An arginine on a helix of GpW, a protein from Paracoccaceae, met both chains of an antibody Fv, offering a flank to a tyrosine and a charge to a glutamate.

Here is our target, GpW: MAIDQAELIQLRDELVRNRAKGLRSVQINGERVEFVDDAAFARRITDLNAQIAALQGQRDDPFATVYPVLGRGL

And here is the starting Fv: VH: EVQLVQSGAEVKKPGASVKVSCKASGYKITLAFMHWVRQAPGQGLEWIGYIYLGNGGTTYRRKFQGRVTMTADTSTSTVYMELSSLRSEDTAVYYCARNQILKYYFDYWGQGTLVTVSS VL: DVQVTQSPSSLSASVGDRVTITCRSSQSYSDYSYGYYFSWYLHKPGKAPQLLIYEVSARASGVPDRFSGSGSGTDFTLTISSLQPEDFATYYCQQMLGYIATFGQGTKVEIK

In silico complex, binder last:
Amino acid sequence: MAIDQAELIQLRDELVRNRAKGLRSVQINGERVEFVDDAAFARRITDLNAQIAALQGQRDDPFATVYPVLGRGL
Amino acid sequence: EVQLVQSGAEVKKPGASVKVSCKASGYKITLAFMHWVRQAPGQGLEWIGYIYLGNGGTTYRRKFQGRVTMTADTSTSTVYMELSSLRSEDTAVYYCARNQILKYYFDYWGQGTLVTVSS
Amino acid sequence: DVQVTQSPSSLSASVGDRVTITCRSSQSYSDYSYGYYFSWYLHKPGKAPQLLIYEVSARASGVPDRFSGSGSGTDFTLTISSLQPEDFATYYCQQMLGYIATFGQGTKVEIK
């Protein structure tokens, strides 16, 4: 996976903060990124948490099984 | 407005390389992915890989590993895909496609670049 | 590797018909709910592909209400409730998992 851990953490924290304000959008690189509803927004936070945990070695990387080039391949 | 404008059609011989460009405008390209997708005559869409413009990281489909290289020049907002050791089955229309971070679909596509590989 | 099988490969229909296109993924939605996303695209000859549906069922901006998506598990469906002359195109489903994209083979829809 090309996104590094520090960036994933920053994005996750930003989404959590915006969700706490009742928002379903976030500003990324000067563009507003909107989600259809709170469930879609929450799913992104869950996805980011799983990616961060995989990089920290806290569980098997779910993307390594699907993307052998990224996790276990060359 | 978001636009992806690709370089023009190419005719190449087997064994050569081709480098296709995709110039992005109307958005900041960092924190976005640029994917490359091709369609050979009579065939469906085939994903080649991506470059993440935040750090230049790349991922390629296994069948292209070793033959494809994706690069970016952020000063010109241009992404490149180079395919080497061309064969006749590489004849296709090549598309760049934008994928915003945290979005998992292609919202904007380039117009396509026809690459023809013939003897 | 993920495989996505799309059916039918082609169909012919009249204006006003209800059209259904299906895709089946080798990866179950319930087994990979994190990072698992599914979308549909329209592609006309000489044109770039166009996003129709993302996240299984959400319509992209400007896409008419006659297009709807549904699905769960391994099976996903695009429905056109009343086919229009401008809907003549090839349709592709796409699964994305961790930014890796896999397309179905495509369905060519011909208008009688």

Every structure and binding effect I describe was computed, not measured. HC and LC mark the antibody's heavy and light chains, each numbered sequentially; residues without a chain label belong to the target.

That arginine was Arg44, and its partners included HC Tyr104 and LC Glu55. Nearby, HC Ile101 and HC Leu102 rested against hydrophobic target side chains. Each round began from the best design so far, which I call the reference.

The first round combined LC Gly98→Asn and LC Tyr99→Phe. The glycine's backbone had hydrogen-bonded to Tyr67, and the tyrosine had leaned on Ile3. Applied to the reference, the pair was predicted to disfavor binding. No reliable pose emerged, so neither swap could be singled out.

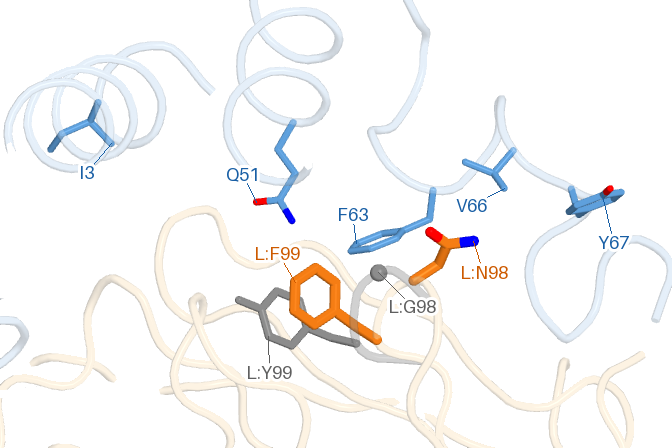
LC Gly98→Asn and LC Tyr99→Phe near Ile3 and Tyr67, with old side chains gray, new ones orange and target residues blue. Dashes in these pictures mark polar contacts in a single prediction; a bond that most other predictions lack is treated as absent in the text.

Next came HC Thr59→Asp and LC Tyr37→Lys. The threonine had no steady partner, while the tyrosine lay against Arg44 and hydrogen-bonded to Asp47. Together they greatly weakened predicted binding. The pose was uncertain, but trading an aromatic ring for a positive charge beside Arg44 may have been costly.

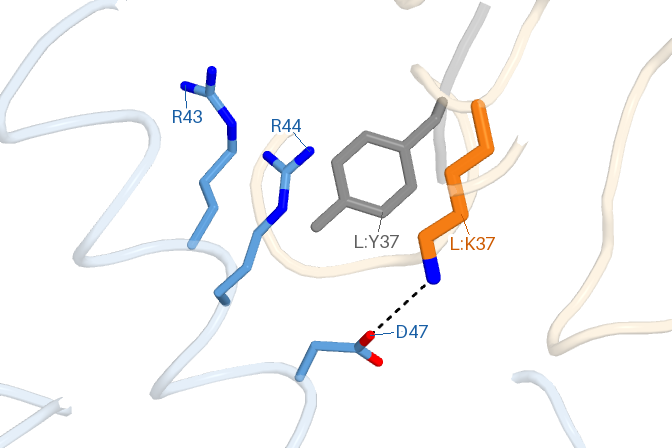
LC Tyr37→Lys with Arg43, Arg44 and Asp47.

Let's talk about LC Leu97→Tyr, which replaced a leucine touching Val66 and Tyr67. It hardly changed predicted binding, and the reference stayed. The pose shifted, the tyrosine found no lasting contact, and HC Ile101 left Ile28, suggesting that the leucine's packing was dispensable.

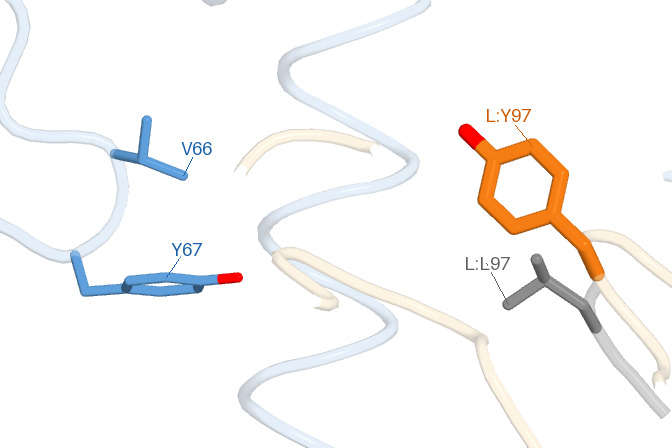
LC Leu97→Tyr beside Val66 and Tyr67.

HC Lys103→Glu reversed the charge of a residue that touched Val33 and hydrogen-bonded to the Glu34 backbone. The modelled interaction kept roughly the strength of the reference, and the swap was not retained. In a shifted pose, that bond disappeared and HC Leu102 left Phe35. The glutamate still reached Val33, so perhaps packing mattered more here than charge.

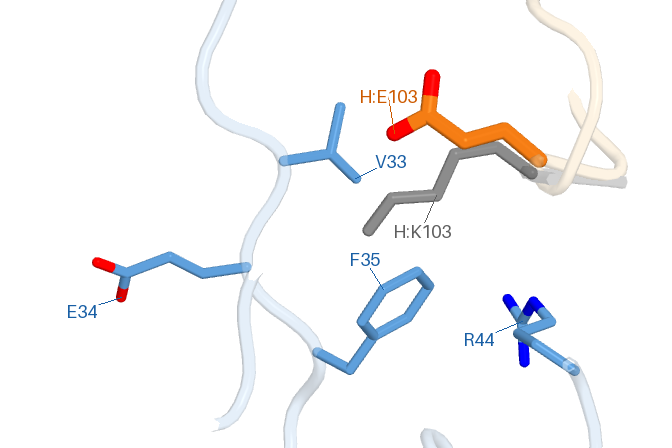
HC Lys103→Glu with Val33, Glu34 and Phe35.

LC Ile100→Tyr enlarged a side chain resting on Tyr67. The computed outcome was a less stable complex. There was no trustworthy pose to inspect, though the ring may have been too bulky for that spot.

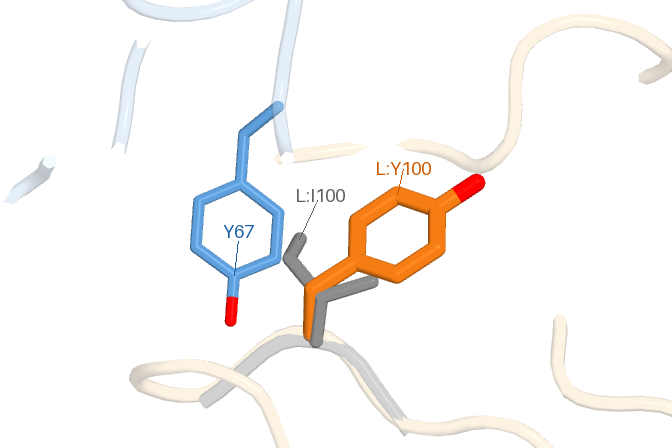
LC Ile100→Tyr near Tyr67, with the variant laid onto the earlier pose.

Round six paired HC Thr30→Ser with HC Tyr104→Asn. The threonine's backbone had bonded to Asn29, and the tyrosine had covered Arg44. Applied to the reference, these swaps disfavored predicted binding and left the pose unresolved. Losing the ring against Arg44 was a plausible cause, though it was not tested alone.

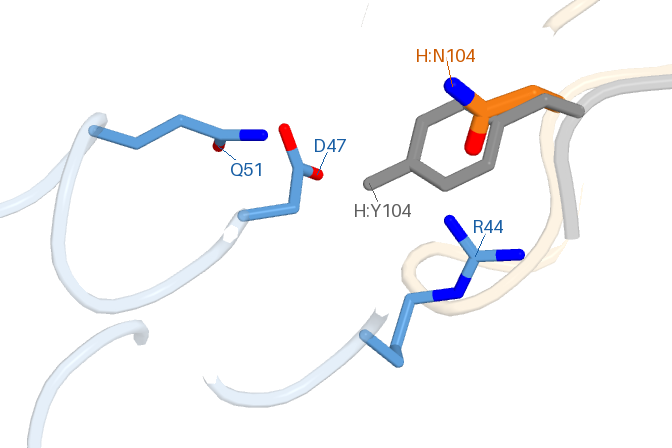
HC Tyr104→Asn with Arg44, Asp47 and Gln51.

HC Thr30→Asp then revisited the position whose backbone held Asn29. It had essentially no effect on predicted binding and was set aside. The aspartate only grazed Asn29, so threonine seemed unnecessary there.

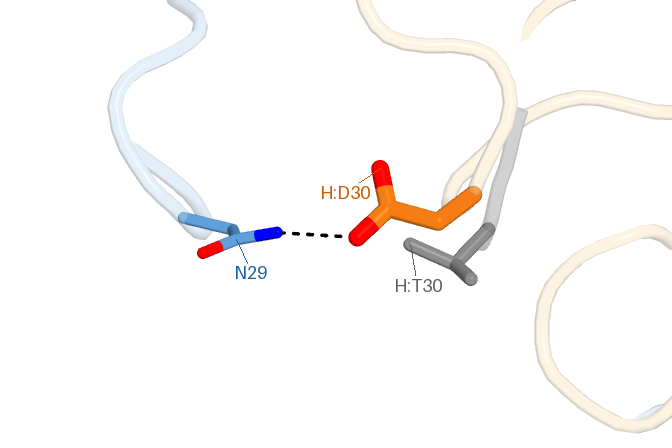
HC Thr30→Asp beside Asn29.

Now consider HC Met34→Arg and LC Ala101→Ser, at two positions without steady target contacts. They left predicted binding about the same and were not kept. Neither newcomer engaged the target, which probably explained the indifference, although HC Lys28 lost its packing with Asn29, as did LC Tyr37 with Asp47.

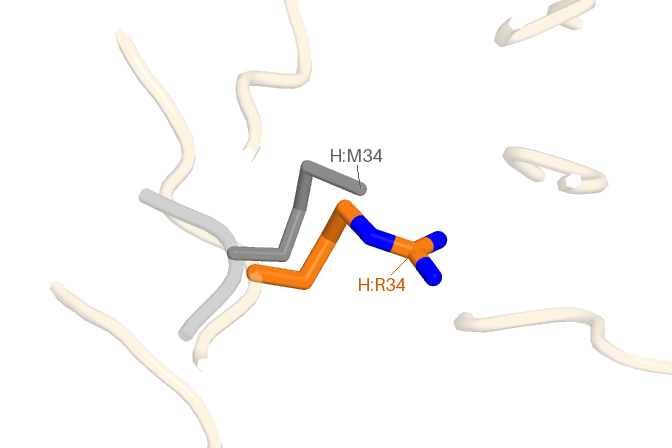
HC Met34→Arg, with no target residue close enough to draw.

Round nine brought HC Leu31→Glu and HC Thr59→Asn. The leucine had nestled among Glu7, Ile28 and Asn29; the threonine had no regular contact. The modelled interaction lost a great deal of strength against the reference. Without a dependable pose, I can only suggest that a carboxylate beside Glu7 replaced packing with repulsion.

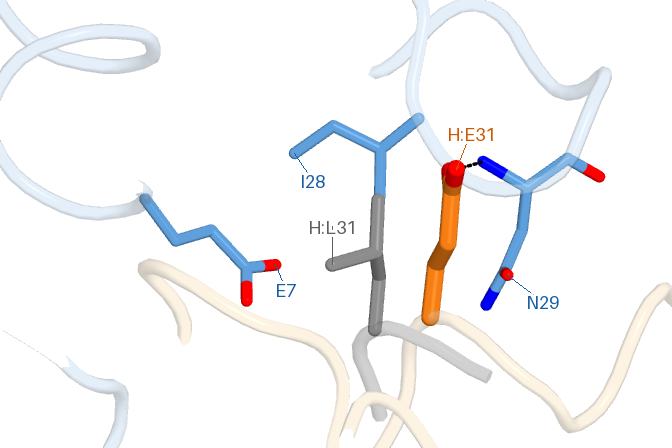
HC Leu31→Glu among Glu7, Ile28 and Asn29.

Then came HC Leu102→Tyr with LC Tyr34→Met. The leucine had contacted Leu15, Ile28, Phe35 and Leu48, its backbone bonding to Arg44, while the tyrosine had touched Thr46. The predicted outcome was a strongly destabilized complex, with no settled pose. That hydrophobic pocket may have had no room for a larger, hydroxyl-bearing ring, though the methionine could also have contributed.

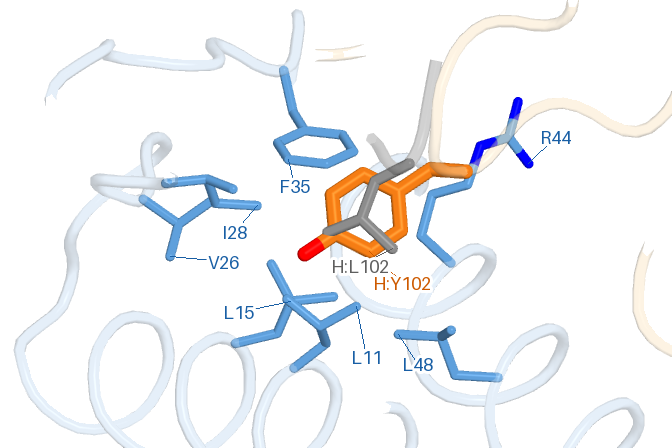
HC Leu102→Tyr with Leu15, Ile28, Phe35 and Leu48.

LC Gly35→Pro and LC Tyr36→Gly changed neighbors that only brushed Arg43. Applied to the reference, they heavily disfavored predicted binding. No credible pose resulted, and such faint contacts did not explain the loss. Proline restricts a backbone and glycine loosens it, so the loop may have changed shape.

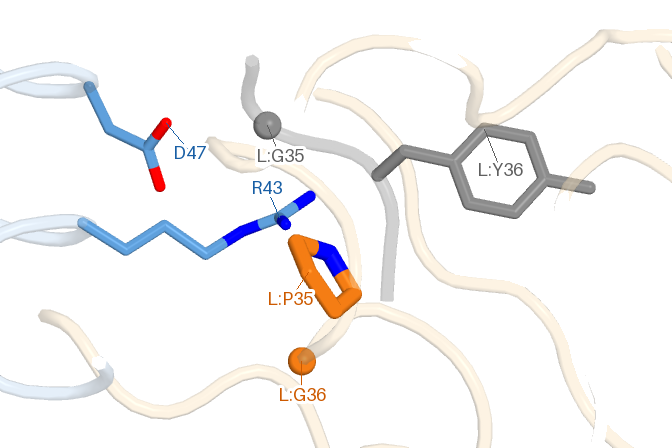
LC Gly35→Pro and LC Tyr36→Gly near Arg43 and Asp47, laid onto the earlier pose.

Round twelve joined HC Gln100→His with LC Gly98→Asn. The glutamine had hydrogen-bonded to Glu31, and the glycine's backbone to Tyr67. The pair improved predicted binding and became the reference.

The histidine merely skimmed Glu31 and Val33, and the asparagine had no steady partner, but the pose moved. HC Lys103 gained a salt bridge to Glu31, HC Tyr104 a hydrogen bond to Asp47, and HC Leu102 contact with Val33. Meanwhile, HC Phe33 left Ile3, and HC Tyr52 lost its Ala2 contact and Glu7 bond. The benefit probably came from this resettling, and neither swap could claim it alone.

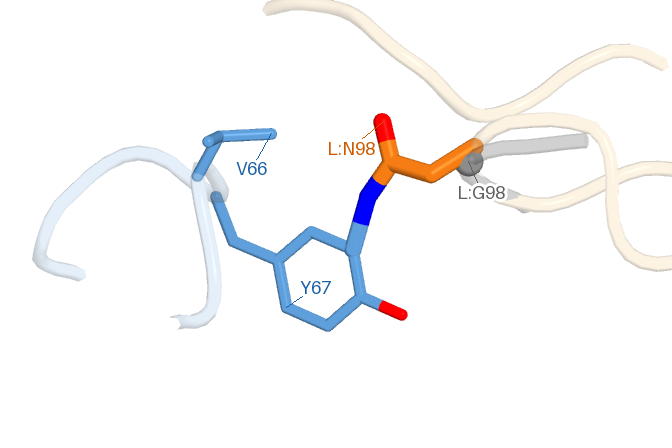
LC Gly98→Asn near Val66 and Tyr67, with the old binder laid onto the new pose.

Let's turn to HC Leu31→Val and HC Arg98→Glu. In this reference, the leucine lightly touched Ile3, Ile28 and Asn29, and the arginine formed a salt bridge with Glu31. The swaps hurt predicted binding. In a shifted pose, the valine met Ile28 and some aromatic contacts formed elsewhere, but the new glutamate sat near Glu31, and HC Lys103 lost both Glu31 and Val33. Repulsion between the acids seemed the likeliest reason.

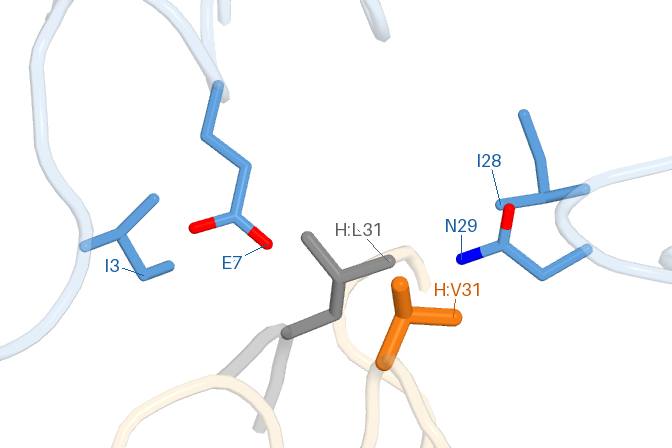
HC Leu31→Val with Ile3, Glu7, Ile28 and Asn29.

LC Ser33→Thr added a methyl group to a residue that scarcely reached Arg43. The computed interaction stayed about as strong as the reference, which remained in place. The threonine touched Gly73 and made a backbone bond with Gly71, while other new contacts included a salt bridge from LC Asp31 to Arg72. Perhaps the target's tail was too mobile for these to pay off.

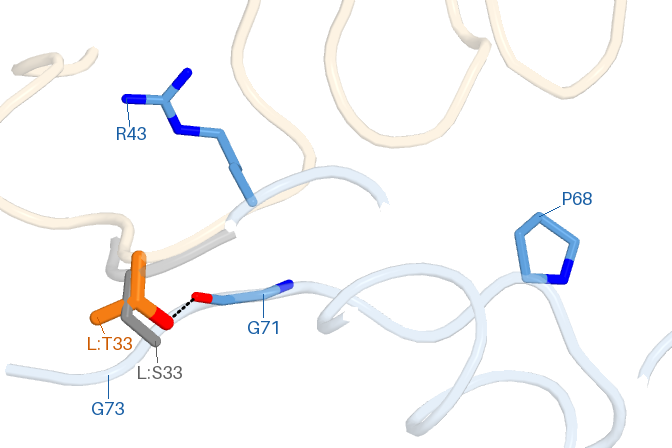
LC Ser33→Thr with Arg43, Gly71 and Gly73.

HC Gly54→Ser put a side chain on a glycine that had made backbone-to-backbone hydrogen bonds with Ala2 and Ile3. The predicted outcome was a far more stable complex, and this became the reference. The serine hydrogen-bonded to Glu7. As the pose shifted, HC Thr30 bonded to Asn29 and HC Leu31 settled against Glu7, while packing was lost at Leu11, Asp47 and Thr46 by HC Leu102, HC Tyr104 and LC Tyr34 respectively. A small hydroxyl donor suits a carboxylate, and it plausibly anchored this edge of the interface.

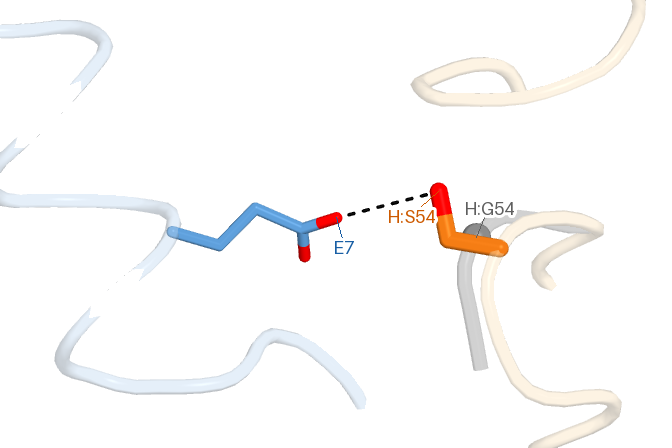
HC Gly54→Ser beside Glu7, with the old binder laid onto the new pose.

That design was the best overall, carrying HC Gly54→Ser, HC Gln100→His and LC Gly98→Asn. It was predicted to bind far better than the start, with moderate confidence in its modelled interface.

Here is its sequence: VH: EVQLVQSGAEVKKPGASVKVSCKASGYKITLAFMHWVRQAPGQGLEWIGYIYLSNGGTTYRRKFQGRVTMTADTSTSTVYMELSSLRSEDTAVYYCARNHILKYYFDYWGQGTLVTVSS VL: DVQVTQSPSSLSASVGDRVTITCRSSQSYSDYSYGYYFSWYLHKPGKAPQLLIYEVSARASGVPDRFSGSGSGTDFTLTISSLQPEDFATYYCQQMLNYIATFGQGTKVEIK

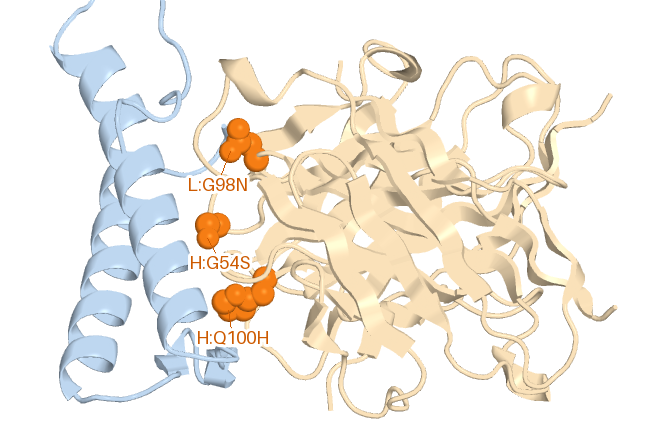
The final complex, with the target pale blue, the binder pale orange and side chains that differ from the start as orange spheres.

So what did this target want? The predictions favored an aliphatic center, with HC Ile101 against Ile3 and Leu11, and HC Leu102 among Leu15, Ile28 and Leu48. They favored donors and positive charges facing the acids: HC Tyr52 and HC Ser54 at Glu7, with HC Leu31 alongside, and HC Arg98 and the more replaceable HC Lys103 at Glu31. Around Arg44 and Asp47, they favored keeping HC Tyr104 and LC Tyr37, with LC Glu55 pairing the arginine.

The cautions came mostly from paired swaps, so hold them loosely. The predictions leaned against acids at HC positions 31 and 98, tyrosine at HC 102 or LC 100, lysine at LC 37, and reshaping the backbone at LC 35 and 36. Extra contacts with the target's tail brought no clear predicted gain, whereas a single serine facing Glu7 brought a large one.